# A Nanobody Interface on an XRE Family Transcriptional Regulator

The surface covered by the nanobody was a largely helical patch on its target, a transcriptional regulator of the XRE family. It was rich in arginine and also took in short stretches of loop. All effects on binding described here came from a model that predicts structures, and neither the structures nor the outcomes were measured in a laboratory.

Target sequence: MEDVAAIGAGIRRARKDAGITQRTLADLTGTSPRTIHAIETGTGNPSLATVVAAANAVGLHLRTADD

Starting nanobody sequence: EVQLVESGGRLVRTGGSLRLSCAASGDIFSITEMGWFRQAPGKEREVVAEIIVVNGATWHADFVKGRFTISRDNAKNTVYLQMNSLKPEDTAVYYCAADEYDDDTWQYKHWGQGTQVTVSS

A model of the two together, with the target as the first chain:
Amino acid sequence: MEDVAAIGAGIRRARKDAGITQRTLADLTGTSPRTIHAIETGTGNPSLATVVAAANAVGLHLRTADD
Amino acid sequence: EVQLVESGGRLVRTGGSLRLSCAASGDIFSITEMGWFRQAPGKEREVVAEIIVVNGATWHADFVKGRFTISRDNAKNTVYLQMNSLKPEDTAVYYCAADEYDDDTWQYKHWGQGTQVTVSS
């Protein structure tokens, strides 16, 4: 729950730091701007593969972490 | 139209604390996120912290982690920046910003007038 929201917020910040629009990120990852918006806000039910692709496109690499 | 009004900036001593507020008014139901930015004299504006309206998720820049915390009061449409352990390097004008769903831009759409924070030795 909190991880989903945190991942979304991180992707959004990284996208803005990269200077690209949600439309451009959607094009780069083969999805729609609405899907990118859903990922960034932690809503909807995007596949893990799509979330990872969005993260990678903005220079992030998702990992599991121990507490 | 969305209007953002910051308040709370003032002179504080090193090590002190300060809480900034930003009240949003107008067409606020379109807002998807809000954030705090700062700009010191002669420097580029930089993001400090952000909050996603729908789920409350936050993001903080590394240079403020552990010291600053963004939060939001949904009932008042107000975001806050709690600033602890202040350093002279934190001296800047702090801006509140709000964004909407817009797949044609990466920049925040709405900006406040800014509030001055000055941290003295």

Residues were numbered sequentially along each chain, without an antibody numbering scheme. Each round compared a variant with the template, the best design up to that point, and mutations were carried forward only where stated.

## CDR2 at the basic helix

The first round made E50D in the binder, shortening a glutamate that formed a salt bridge with target R13. The mutation was predicted to weaken binding. The complex could not be modelled reliably, but aspartate kept the charge, so the shorter reach may have been responsible.

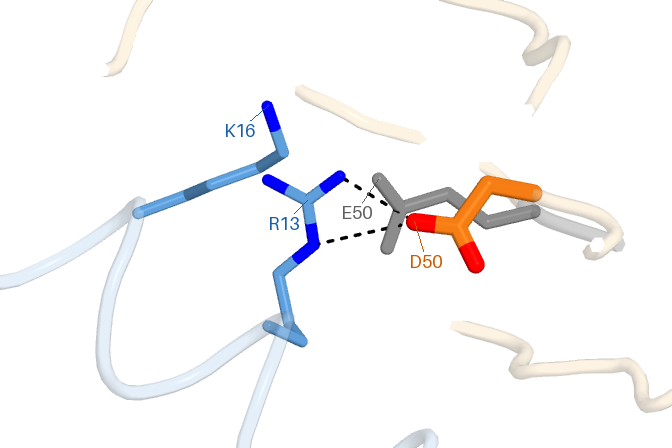
E50D is shown with target R13 and K16, with the old side chain gray, the new one orange and target residues blue. Throughout, dashed lines are the polar contacts of just the one model drawn; the text follows the consensus of the predictions, so the two can differ.

## CDR3 across the loop and neighbouring helices

Binder Y101, which lay against target R34 and H37, was next changed to aspartate. For mutant Y101D, predicted binding was diminished. No dependable geometry emerged to show why a negative charge near R34 brought no benefit.

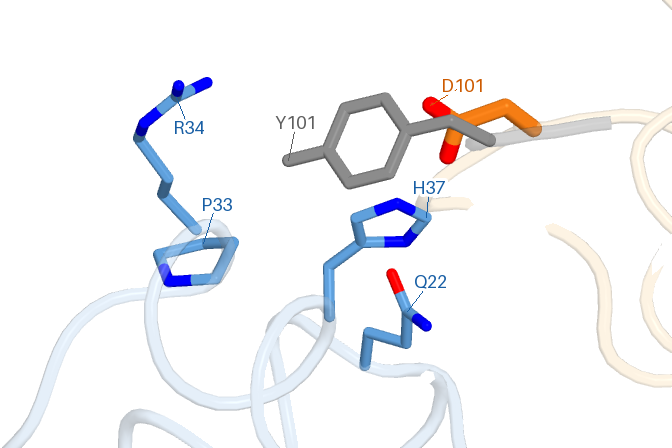
Y101D is shown with target Q22, P33, R34 and H37.

Y101N replaced the same ring, and its contacts with target R34 and H37, with a neutral amide. This variant was computed to engage the target less strongly than the template did. Its placement was again uncertain, although the two results suggested that charge alone was not the difficulty.

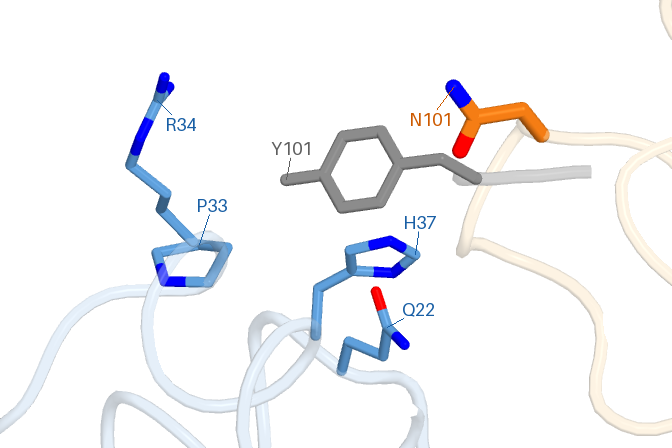
Y101N is shown with target Q22, P33, R34 and H37.

D103W/W106V altered two CDR3 residues. D103 had contacted target Q22, R23 and P33, with a salt bridge to R23 and backbone hydrogen bonds to T21 and R23, while W106 had covered K16, G19, I20 and T21. In this variant, predicted recognition was greatly improved, and it became the template. W103 paired its backbone with those of target Q22 and R23 and rested on R23 and P33. V106 kept the old contacts and added a backbone hydrogen bond to K16, and binder N55 reached target A5. The loop may have seated better, but neither mutation could be credited alone.

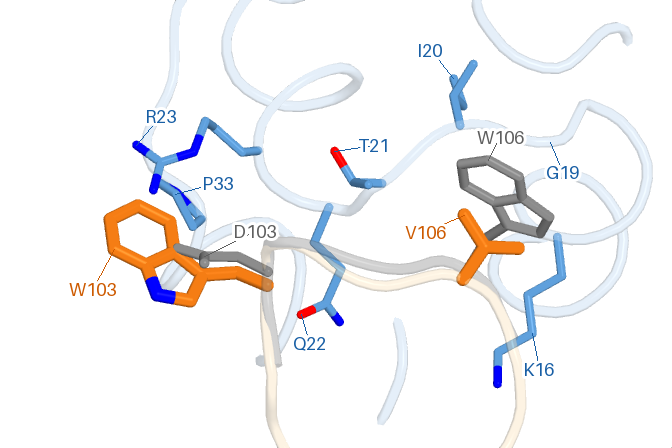
D103W/W106V is shown with target K16, G19 to R23, and P33.

Y101G/W103Y followed. In the template, Y101 touched target Q22 and H37, and W103 lay on R23 and P33. The pair was predicted to leave binding about as it was. G101 made no lasting contact, whereas Y103 retained the backbone pairing and met target Q22, P33 and H37. Binder T32, V54 and N55 lost their respective contacts with H37, T43 and A5. The new tyrosine may have compensated for the missing ring at 101.

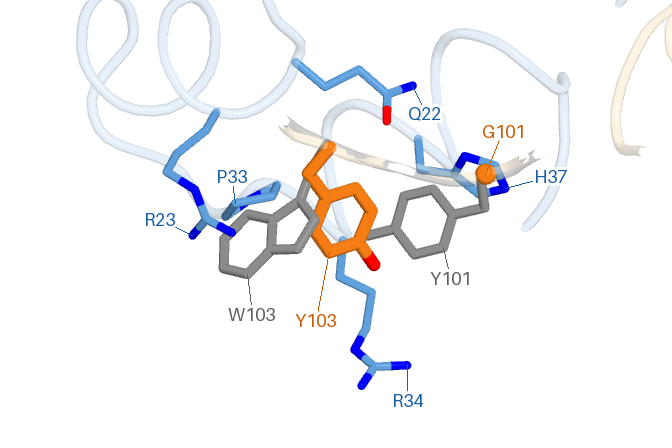
Y101G/W103Y is shown with target Q22, R23, P33, R34 and H37.

W103E exchanged the indole resting on target R23 and P33 for an acidic side chain. Modelled binding of this mutant was enhanced, and it became the template. E103 preserved the packing and backbone bonds and added a salt bridge to R23, against which binder D104 now also packed. Charge pairing plausibly contributed to the advantage over tryptophan, without necessarily being the only way to fill this site.

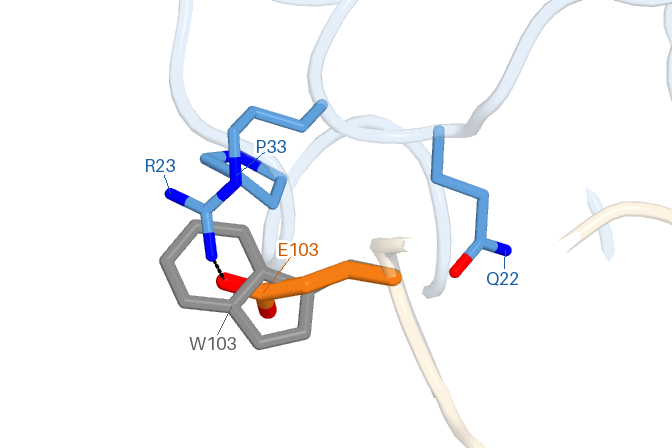
W103E is shown with target Q22, R23 and P33.

D104Y removed the adjacent binder acid, which both lay against target R23 and formed a salt bridge with it. The variant was predicted to engage the target about as strongly as the template did. Y104 still rested on R23, binder Y101 gained contact with Q22, and E103 gained a backbone hydrogen bond to T21. These additions may have offset the lost salt bridge.

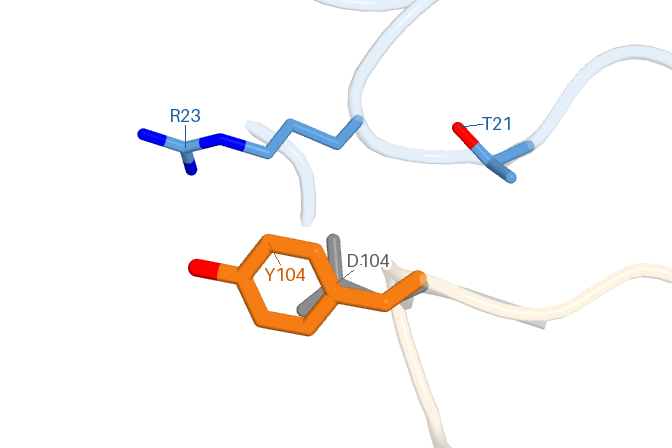
D104Y is shown with target T21 and R23.

D102L changed a binder residue that only grazed target Q22. Computed recognition was poorer than in the template. Leucine remained equally peripheral, and binder V106 lost its backbone hydrogen bond to K16. The contacts at 102 did not explain the result, which may have reflected loop shape or the exposure of a nonpolar group.

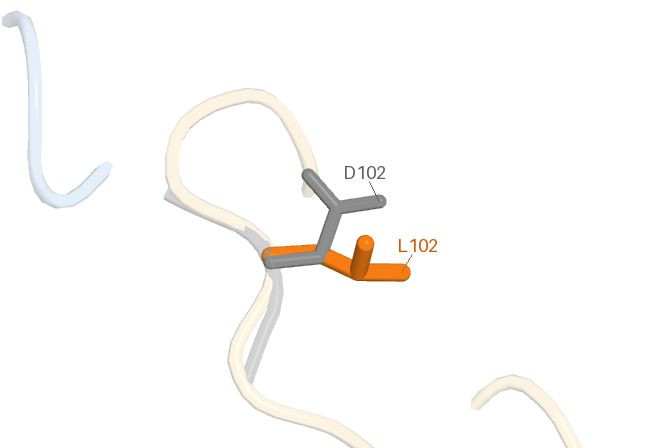
D102L is shown with no target residue near enough to be drawn.

## The basic helix and the edges of the site

W59D put an acid in place of the CDR2 tryptophan that lay against target R13. The mutation was predicted to weaken binding greatly. D59 still touched R13 but formed no salt bridge. A broad aromatic face can support an arginine through packing and cation–π attraction, which a small carboxylate probably could not replace.

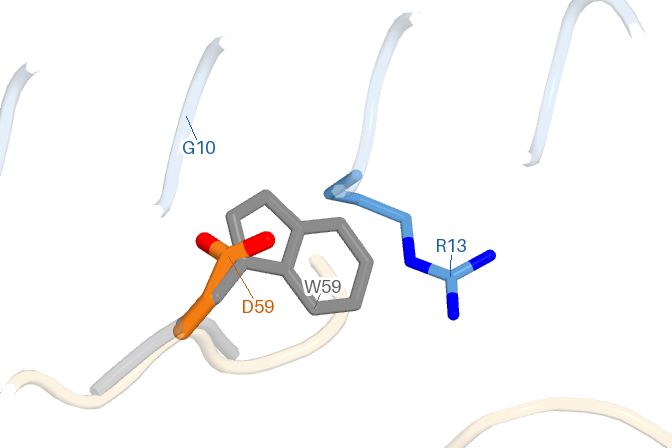
W59D is shown with target G10 and R13.

D99W/Y108Q changed a binder aspartate that formed a salt bridge with target K16 and a tyrosine that skimmed R13 and K16. For this mutant, expected binding was diminished. W99 lay against K16, Q108 had no stable partner, and binder V106 lost its backbone bond to K16. Although binder E50 gained a salt bridge to that lysine, losing the original one was a plausible cost, inseparable here from the change at 108.

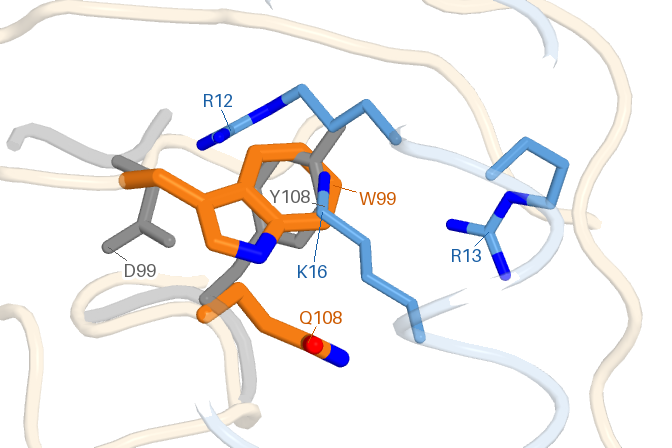
D99W/Y108Q is shown with target R12, R13 and K16.

I52P/D104F combined changes to the binder isoleucine on target T41 and the aspartate paired with R23. In the model, the variant engaged the target less strongly than the template did. P52 left T41 and only brushed R12. F104 stayed on R23 without a salt bridge, and binder E103 gained a backbone bond to T21. Because tyrosine had been tolerated at 104, the proline was the likelier cause.

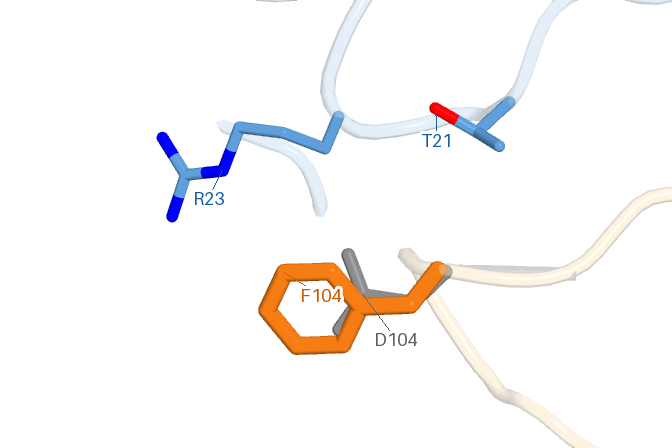
D104F is shown with target T21 and R23.

A57V/D104Y enlarged the binder alanine touching target A5 and again replaced the aspartate paired with R23. Predicted recognition was poorer than in the template. Both new residues packed against the same partners, while binder Y101 gained contact with R34 and E103 a backbone bond to T21. D104Y alone had been roughly neutral, which pointed to A57V. The contacts offered no explanation, though a branched side chain may have fitted poorly against the helix.

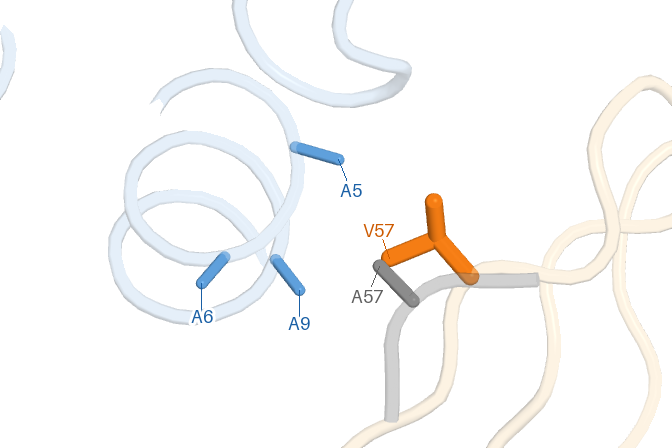
A57V is shown with target A5, A6 and A9.

## H37 and the surrounding contacts

T32V replaced a hydroxyl with a methyl group at a CDR1 position that scarcely reached target R12 and H37. The mutation was predicted to strengthen binding and was carried into the template. V32 settled against H37, although binder V106 lost its backbone bond to K16. A nonpolar group of similar size probably suited the histidine ring better.

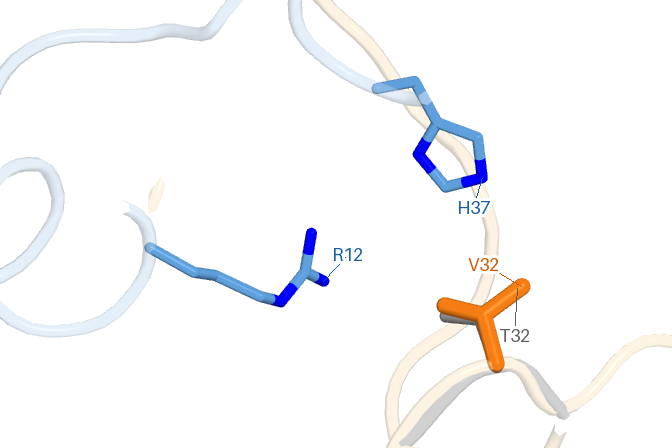
T32V is shown with target R12 and H37.

E103H replaced the binder glutamate that contacted target P33 and formed a salt bridge with R23. Computed binding of the mutant was approximately preserved. H103 lost the salt bridge, lay against Q22 and P33, and kept the backbone pairing with Q22 and R23. A negative charge therefore seemed dispensable when other packing was available.

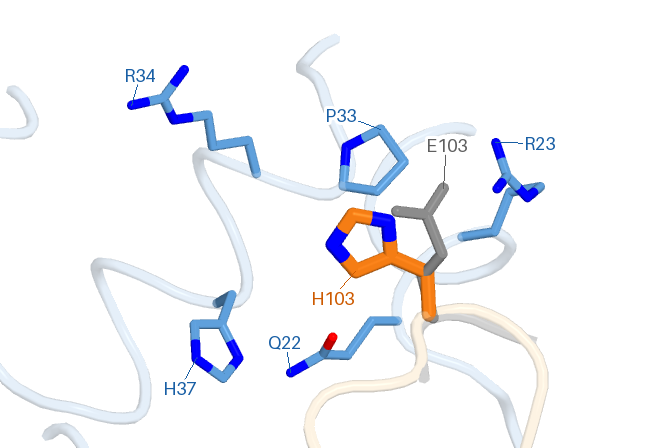
E103H is shown with target Q22, R23, P33, R34 and H37.

I52N introduced a polar amide where the binder isoleucine met target T41. The variant was expected to engage the target less strongly than the template did. N52 made only marginal contact with T41, and binder V32 no longer packed against H37. Together with the proline variant, this suggested a need for nonpolar bulk against T41.

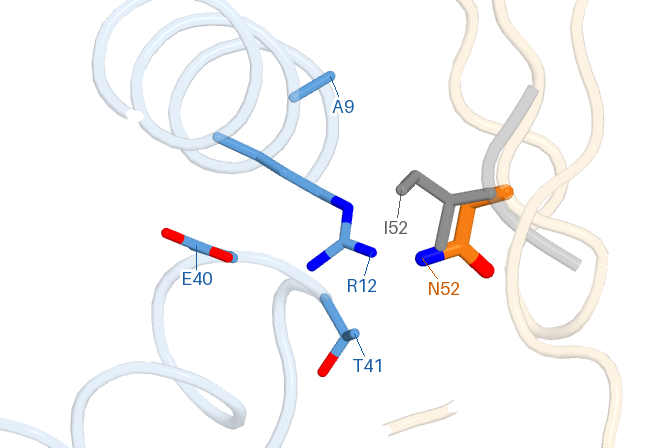
I52N is shown with target A9, R12, E40 and T41.

E33Q/V106F neutralised a binder glutamate that formed salt bridges with target R12 and K16, and enlarged the valine on K16, I20 and T21. Modelled recognition was about equal to that of the template. Q33 still touched R12 and hydrogen-bonded to it. F106 covered K16, G19 and I20 and restored the backbone bond to K16, while binder D104 lost its packing on R23. Either both mutations were tolerated or their effects cancelled.

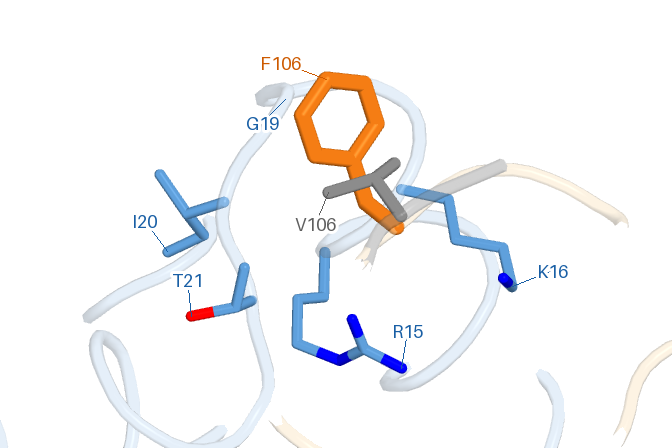
V106F is shown with target R15, K16, G19, I20 and T21.

Y101F/Y108F removed the hydroxyls from two binder tyrosines, the first on target R34 and H37 and the second at the fringe of R13 and K16. The pair was predicted to weaken binding. F101 kept H37 but exchanged R34 for Q22, and F108 lay against K16. These contacts did not clearly explain the decline, and neither mutation was tested alone.

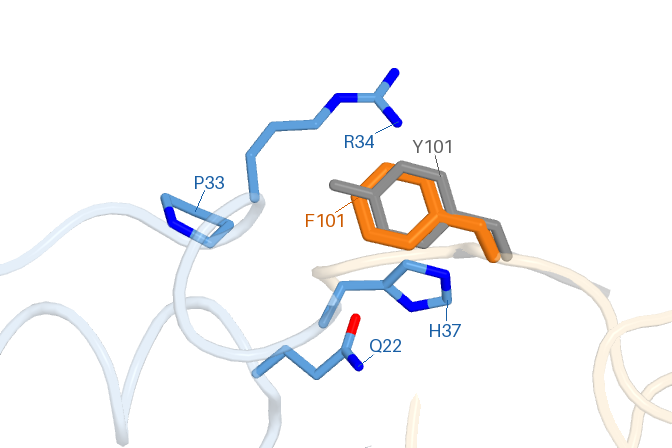
Y101F is shown with target Q22, P33, R34 and H37.

## The interface as a whole

The highest-ranked design carried T32V/D103E/W106V and was predicted to bind far better than the starting nanobody.

Final sequence: EVQLVESGGRLVRTGGSLRLSCAASGDIFSIVEMGWFRQAPGKEREVVAEIIVVNGATWHADFVKGRFTISRDNAKNTVYLQMNSLKPEDTAVYYCAADEYDEDTVQYKHWGQGTQVTVSS

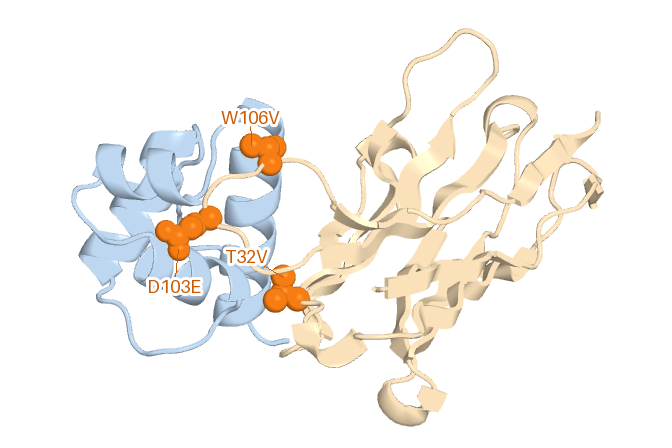
The final complex is shown with the target pale blue, the binder pale orange and the side chains that differ from the start as orange spheres.

The predictions favored a binder that met the target's basic helix with both acidic and aromatic side chains. Target R13 was best served by tryptophan at binder position 59 and the full length of glutamate at 50. Binder E33 and D99 paired with target R12 and K16, although glutamine at 33 was tolerated alongside F106. Nonpolar side chains were preferred at 32, with valine against H37, and at 52, with isoleucine against T41.

In CDR3, the predictions favored backbone pairing between position 103 and target Q22 and R23, with glutamate or histidine as the side chain, accompanied by valine at 106 over the target loop. Position 104 accepted aspartate or tyrosine. Tyrosine at 101 was best retained, since its replacement was tolerated only as glycine together with Y103. The changes to avoid for predicted binding were aspartate at 59 above all, aspartate at 50, aspartate or asparagine at 101, leucine at 102 and asparagine at 52. Proline at 52, valine at 57, D99W/Y108Q and Y101F/Y108F were also disfavored, on the less direct evidence of paired mutations.